Target, a bacterial enoyl-[acyl-carrier-protein] reductase (NADH): MIMGVAKAALEASVRYMAEDLGKDGIRVNAISAGPIKTLAASGIGDFRYILKWNELNSPLRRNVTQEEVGRAALYLLSDLGSATTGEVLHVDAGYHIVGMKAVDAPDIAASKGE

Starting minibinder, 81 residues: SRDAELLRYVKRAVERAFRRRGLDADVGLVRIFSPFEDIIMVAAETRDGREAFALIPVDEEGEVDEEDLERAIEELIERLR

The site centred on a target strand, A30 to A33, which the binder's first strand joined through backbone hydrogen bonds from R31 and F33. The binder's second and third strands covered the helical target surface from Q66 to L74, and a binder loop reached toward target L39, F47 and I50. All structures here, like all gains, losses and neutral effects, were computational estimates rather than measurements.

## Candidate 1: L29Y, F33I, A43P

The likely effect of L29Y, F33I and A43P was weaker binding. Binder F33 had rested against target K7 and L10, and binder A43 against target L74, but the variant could not be placed reliably. Proline may have disrupted the second strand, although either first-strand substitution could also have contributed.

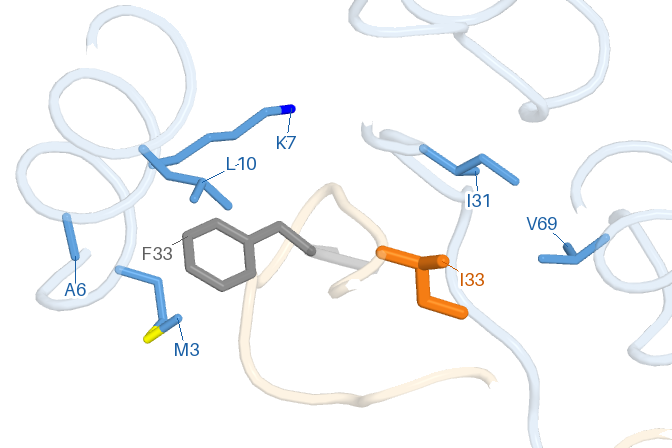
F33I overlaid on the earlier pose near target K7, L10 and I31, with the old side chain gray, the new one orange and target residues blue. Each close-up shows one of several predicted models, with close polar atoms joined by dashes; some don't hold up in repeat predictions, and the text doesn't count them.

## Candidate 2: D3Y, F53L

With D3Y and F53L, engagement with the target likely remained steady. In the binder's first helix, Y3 settled against target L10 and V14. On the third strand, the smaller L53 lost target G70 and only grazed L74. A gain and a loss may have cancelled, and the starting design remained the current lead.

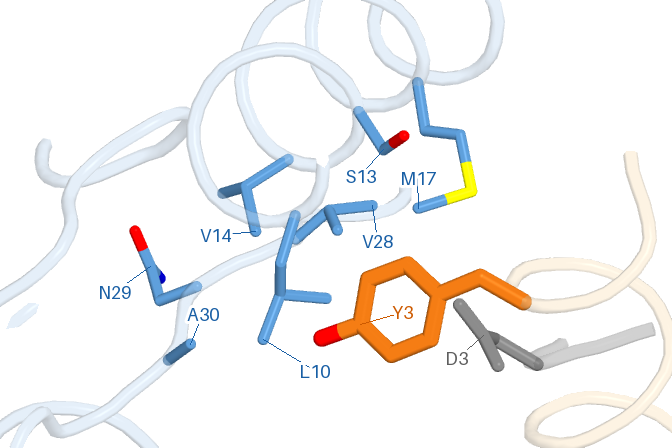
D3Y beside target L10, S13, V14 and M17.

## Candidate 3: V30M

What V30M did, basically, was boost predicted binding. Valine on the first strand had contacted target A30, I31 and A73; methionine kept these and extended to target L76 and L77. Its longer, flexible side chain probably filled this hydrophobic patch more completely. This candidate became the current lead.

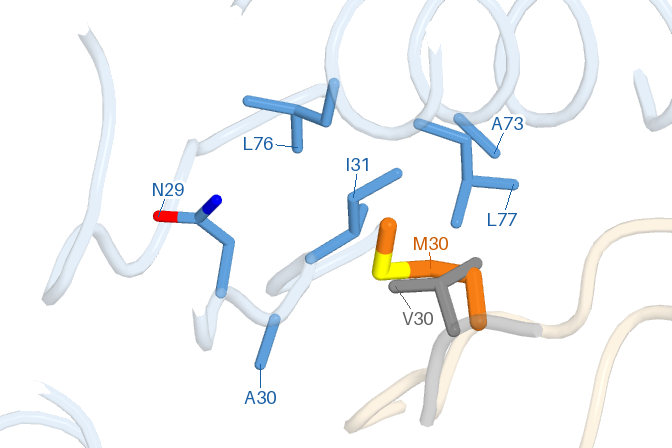
V30M among target A30, I31, A73, L76 and L77.

## Candidate 4: I32V, S34P

The expected effect of I32V with S34P was stronger binding. Binder V32 retained isoleucine's contacts with target I31 and V69, while P34 brushed a wider stretch of the target, adding P35, I36 and L39. Proline may have steadied the loop following the first strand, but neither substitution was tested alone. Both were carried forward.

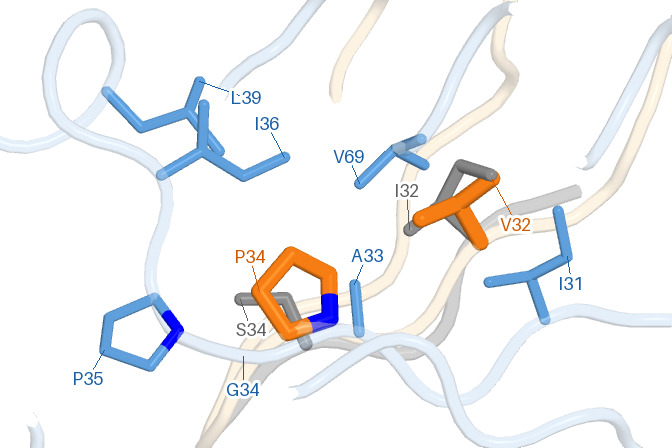
I32V and S34P with target I31, A33 to I36, L39 and V69.

## Candidate 5: P35T, F36Y

Engagement likely faded with the loop substitutions P35T and F36Y. Binder P35 had nestled against target M3, G34 and P35, whereas threonine made only glancing contacts. Binder Y36 kept target M3 but lost I50. Losing proline's fit and rigidity was a plausible cause, though the two effects could not be separated.

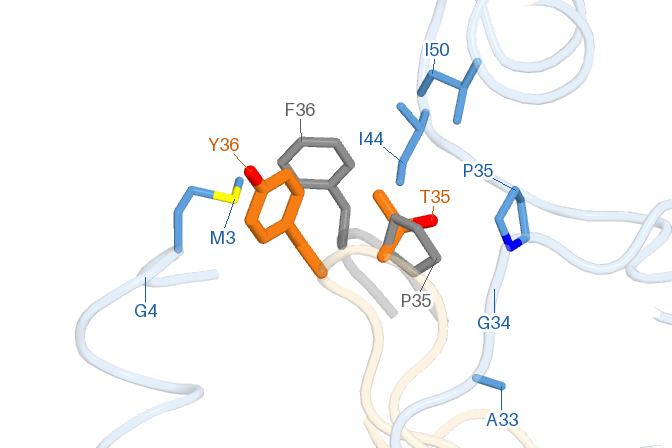
P35T and F36Y near target M3, G34, P35 and I50.

## Candidate 6: E51Q

E51Q essentially left predicted binding as it was. The neutral glutamine on the third strand gave up a salt bridge to target R71 but still lay against target L74, suggesting that the charge pair contributed little. The current lead kept E51.

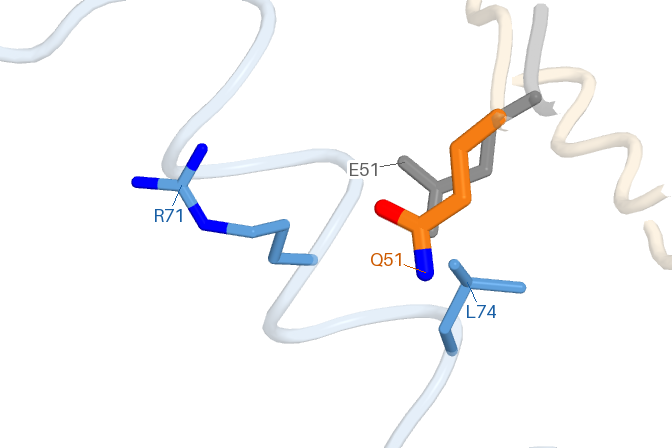
E51Q beside target R71 and L74.

## Candidate 7: L23I, M30I, E51R

Together, L23I, M30I and E51R likely made binding neither stronger nor weaker. Binder loop position 23 had no lasting target contact either way. Binder I30 lost target A73 and L77 but held L76, and binder R51 kept target L74 without the salt bridge to R71. The contacts did not show why these losses were tolerated, and none of the substitutions was kept.

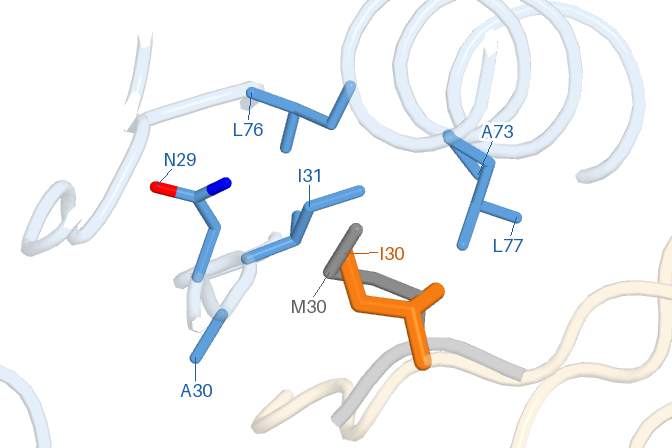
M30I with target A30, I31, A73, L76 and L77.

## Candidate 8: L29W

The L29W variant's engagement likely fell sharply. At this first-strand position, leucine and tryptophan both merely skimmed target L77, so the contacts did not explain the drop. The bulky ring may have disturbed the binder's own packing.

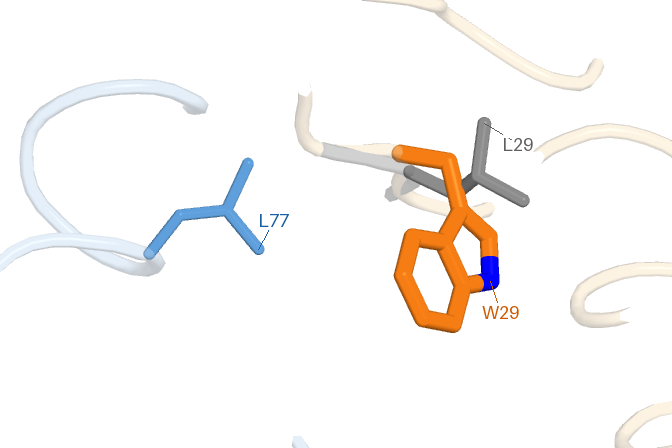
L29W next to target L77.

## Candidate 9: D3E, F36D, E78R

What D3E, F36D and E78R did was raise predicted binding. In the binder's loop, F36 had leaned on target M3 and I50, while D36 only brushed target I2. Binder E3 lost faint contacts with target S13 and M17, and second-helix position 78 stayed off the interface. Added contact was thus not the explanation; altered charge or binder stability may have been. All three entered the current lead.

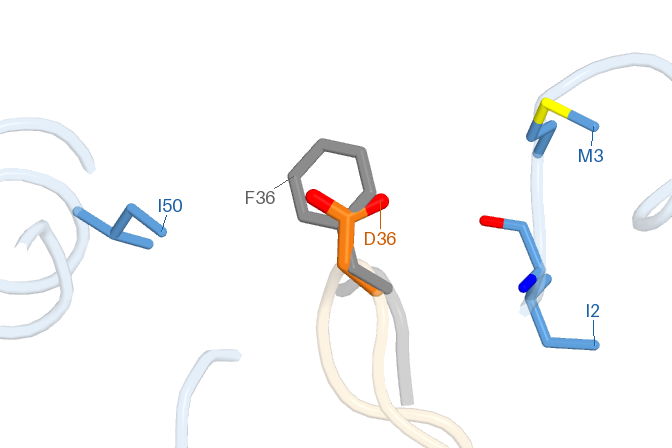
F36D near target I2, M3 and I50.

## Candidate 10: L55M

The likely effect of L55M on binding was neutral. Methionine on the third strand preserved leucine's contacts with target I36 and Q66 and added T38. Either hydrophobic side chain seemed adequate, and leucine stayed.

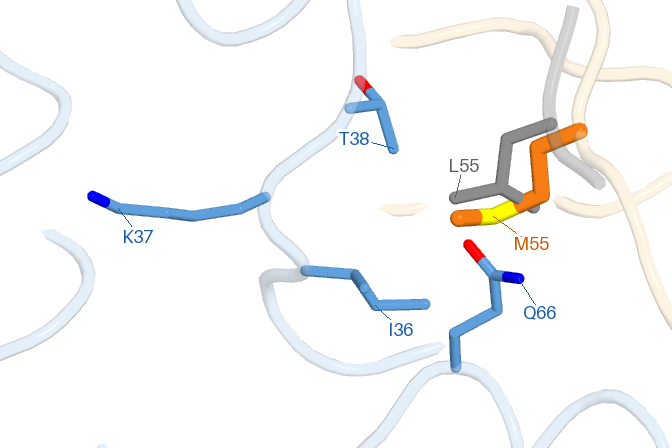
L55M among target I36, T38 and Q66.

## Candidate 11: L7K

The L7K variant's engagement likely intensified. Neither residue made a persistent target contact from this position in the first helix, so the benefit was presumably indirect, perhaps through overall charge or a more polar helix surface. K7 was carried forward.

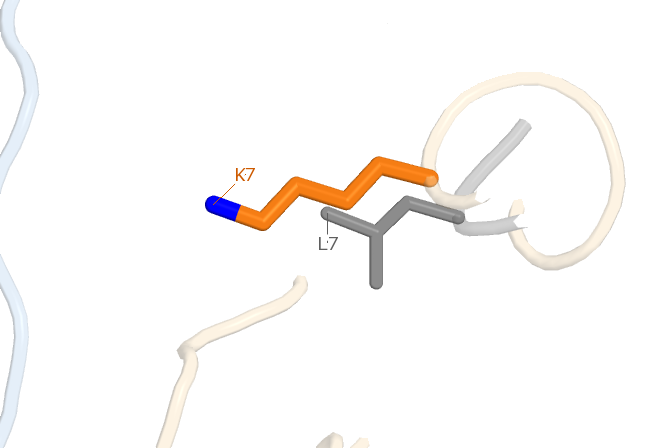
L7K, with no target residue near enough to be drawn.

## Candidate 12: R31Y

In short, R31Y reduced predicted binding. The backbone hydrogen bond to target I31 survived, and binder P35 even gained contact with target I50, leaving the loss unexplained. Arginine's charge or flexibility may have suited this first-strand position better than a ring.

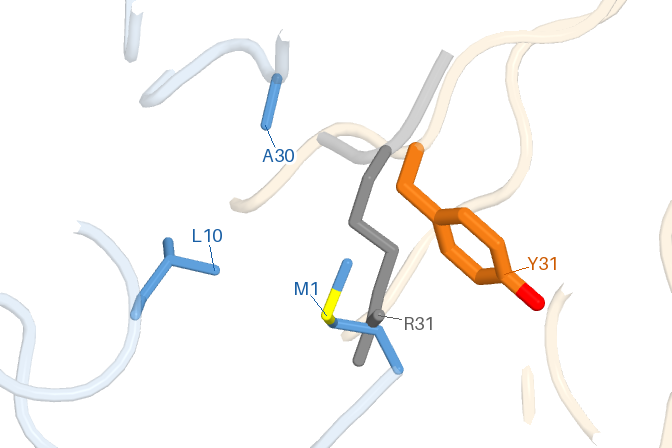
R31Y near target M1, L10 and A30.

## Candidate 13: I39A

I39A was expected to make binding neither stronger nor weaker. Shortening this second-strand side chain removed its contact with target L39, which binder L55 also lost. Binder P57 meanwhile met target T38 and A40, possibly compensating. The current lead kept isoleucine.

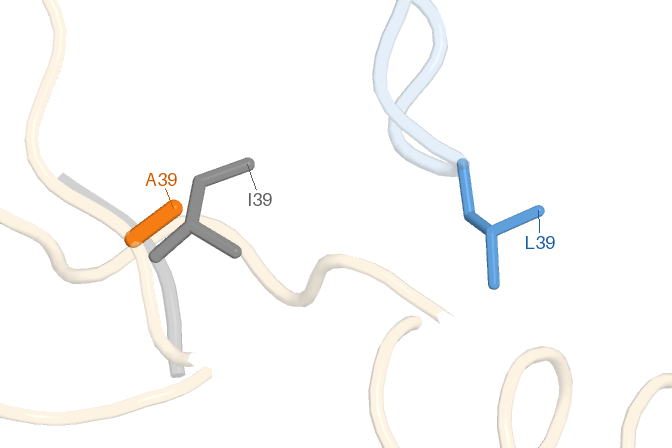
Binder I39A beside target L39.

## Candidate 14: S1D, M30L, E60S

With S1D, M30L and E60S, engagement likely weakened. Binder D1 picked up a faint contact with target M17, and S60 lost one with target M1. Binder L30 gained target N29 but no longer reached L76, which valine had also missed and both methionine and isoleucine had touched. That gap may have mattered, though M30L was not isolated.

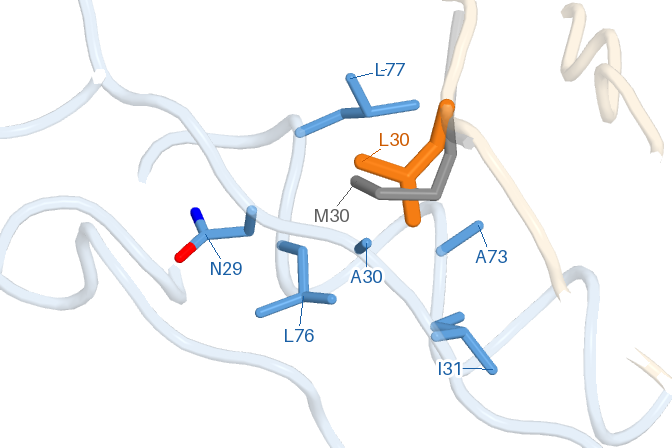
M30L among target N29, I31, A73, L76 and L77.

## Candidate 15: L29V, E37K

What L29V and E37K did was lower predicted binding. Binder V29 grazed target L77 as leucine had, and K37 in the loop sat more firmly against target L39 and F47 than glutamate had. The extra contact may have been outweighed by the charge reversal or by poorer packing around binder position 29.

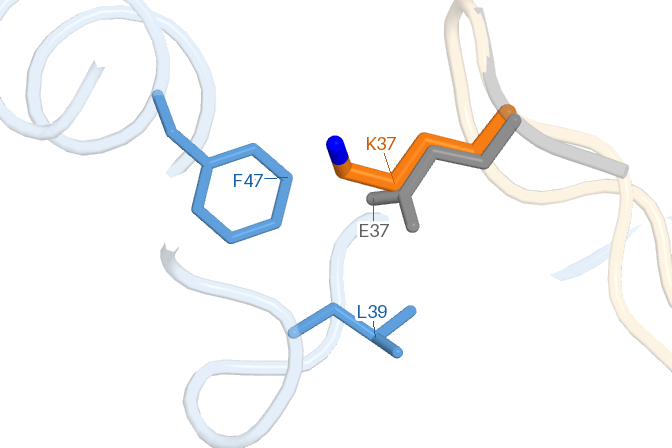
E37K beside target L39 and F47.

## Candidate 16: R79A

The likely result of R79A was about the same binding. Alanine removed the salt bridge from the binder's second helix to target E67. Such pairs often yield little when water competes for the charges, which may have applied here. R79 was retained.

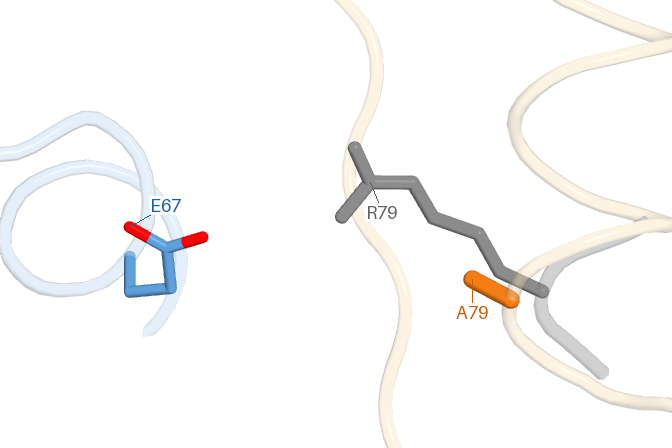
R79A opposite target E67.

## Candidate 17: G28Y, F33L, P35F

Engagement likely dropped steeply with G28Y, F33L and P35F. Binder Y28 gained packing against target L74 and L77, while L33 lost target A30. Binder F35 traded target G34 for I50 and formed a backbone hydrogen bond with target A33, but the bond between binder R31 and target I31 disappeared. The new rings may have pulled the paired strands out of alignment.

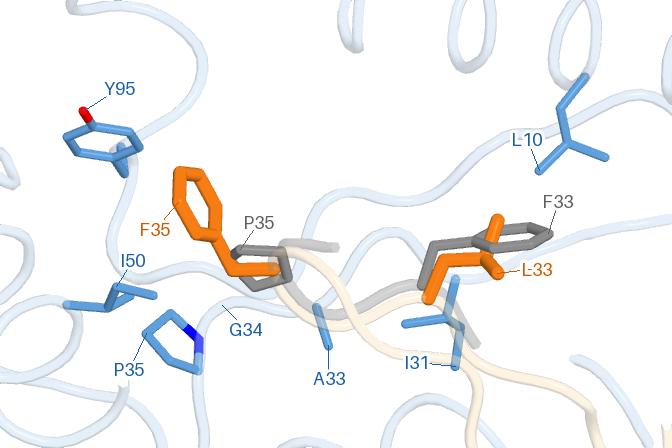
F33L and P35F with target L10, I31, A33, P35 and I50.

## Candidate 18: F33L, P34F

F33L with P34F, put simply, reduced predicted binding. Binder L33 kept its backbone bonds and target L10 but again lost target A30. Binder F34 took over the contacts with target G34 and P35 that binder P35 had made. Either the missing ring at position 33 or the rearranged loop could have been responsible, and neither substitution was kept.

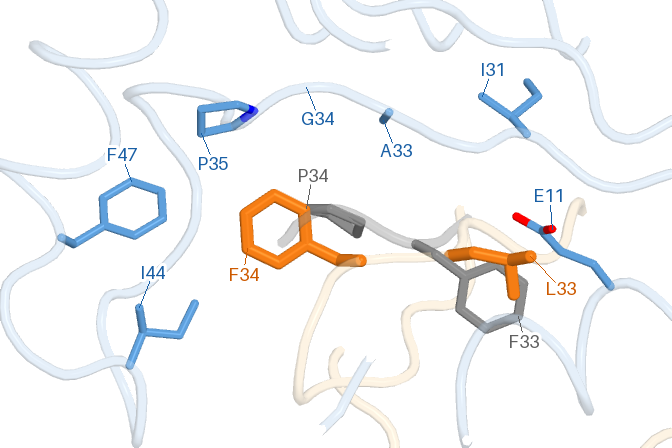
F33L and P34F near target I31, A33, G34 and P35.

## The resulting design

Candidate 11 was the best overall, with far better predicted binding than the start. It carried D3E, L7K, V30M, I32V, S34P, F36D and E78R.

Its sequence: SREAELKRYVKRAVERAFRRRGLDADVGLMRVFPPDEDIIMVAAETRDGREAFALIPVDEEGEVDEEDLERAIEELIRRLR

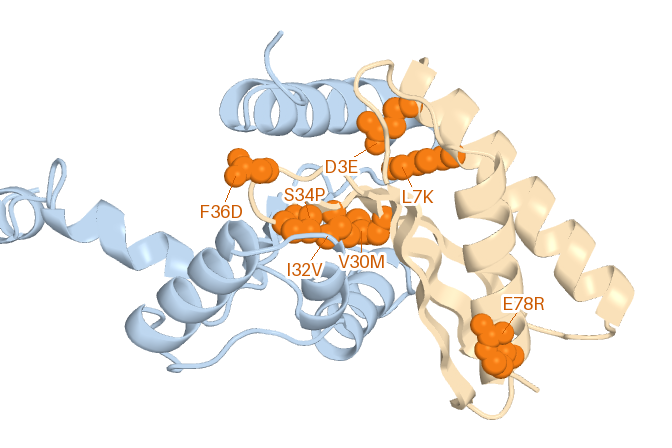
The whole complex, with the target pale blue, the binder pale orange and side chains that differ from the start as orange spheres.

## What the target wanted

The predictions favored a binder strand paired with target I31 and A33 through the backbone of R31 and F33, with hydrophobic side chains alongside. The clearest preference was for a long, flexible M30 reaching target L76 and L77. Binder V32 covered target I31 and V69, and aromatic F33 met target L10 and A30. Binder M41, A43, F53 and L55 supplied a nonpolar face for the target helix from Q66 to L74. Lysine was favored over leucine at binder position 7, away from the interface, and prolines at 34 and 35 appeared to suit the loop, though these were tested only in combinations.

The salt bridges from binder E51 and R79 and the side chain of I39 each seemed dispensable. The predictions disfavored tyrosine at binder position 31 and, strongly, tryptophan at 29. Every candidate that replaced binder L29, F33 or either of those prolines fared worse, usually alongside other substitutions and sometimes despite added contacts.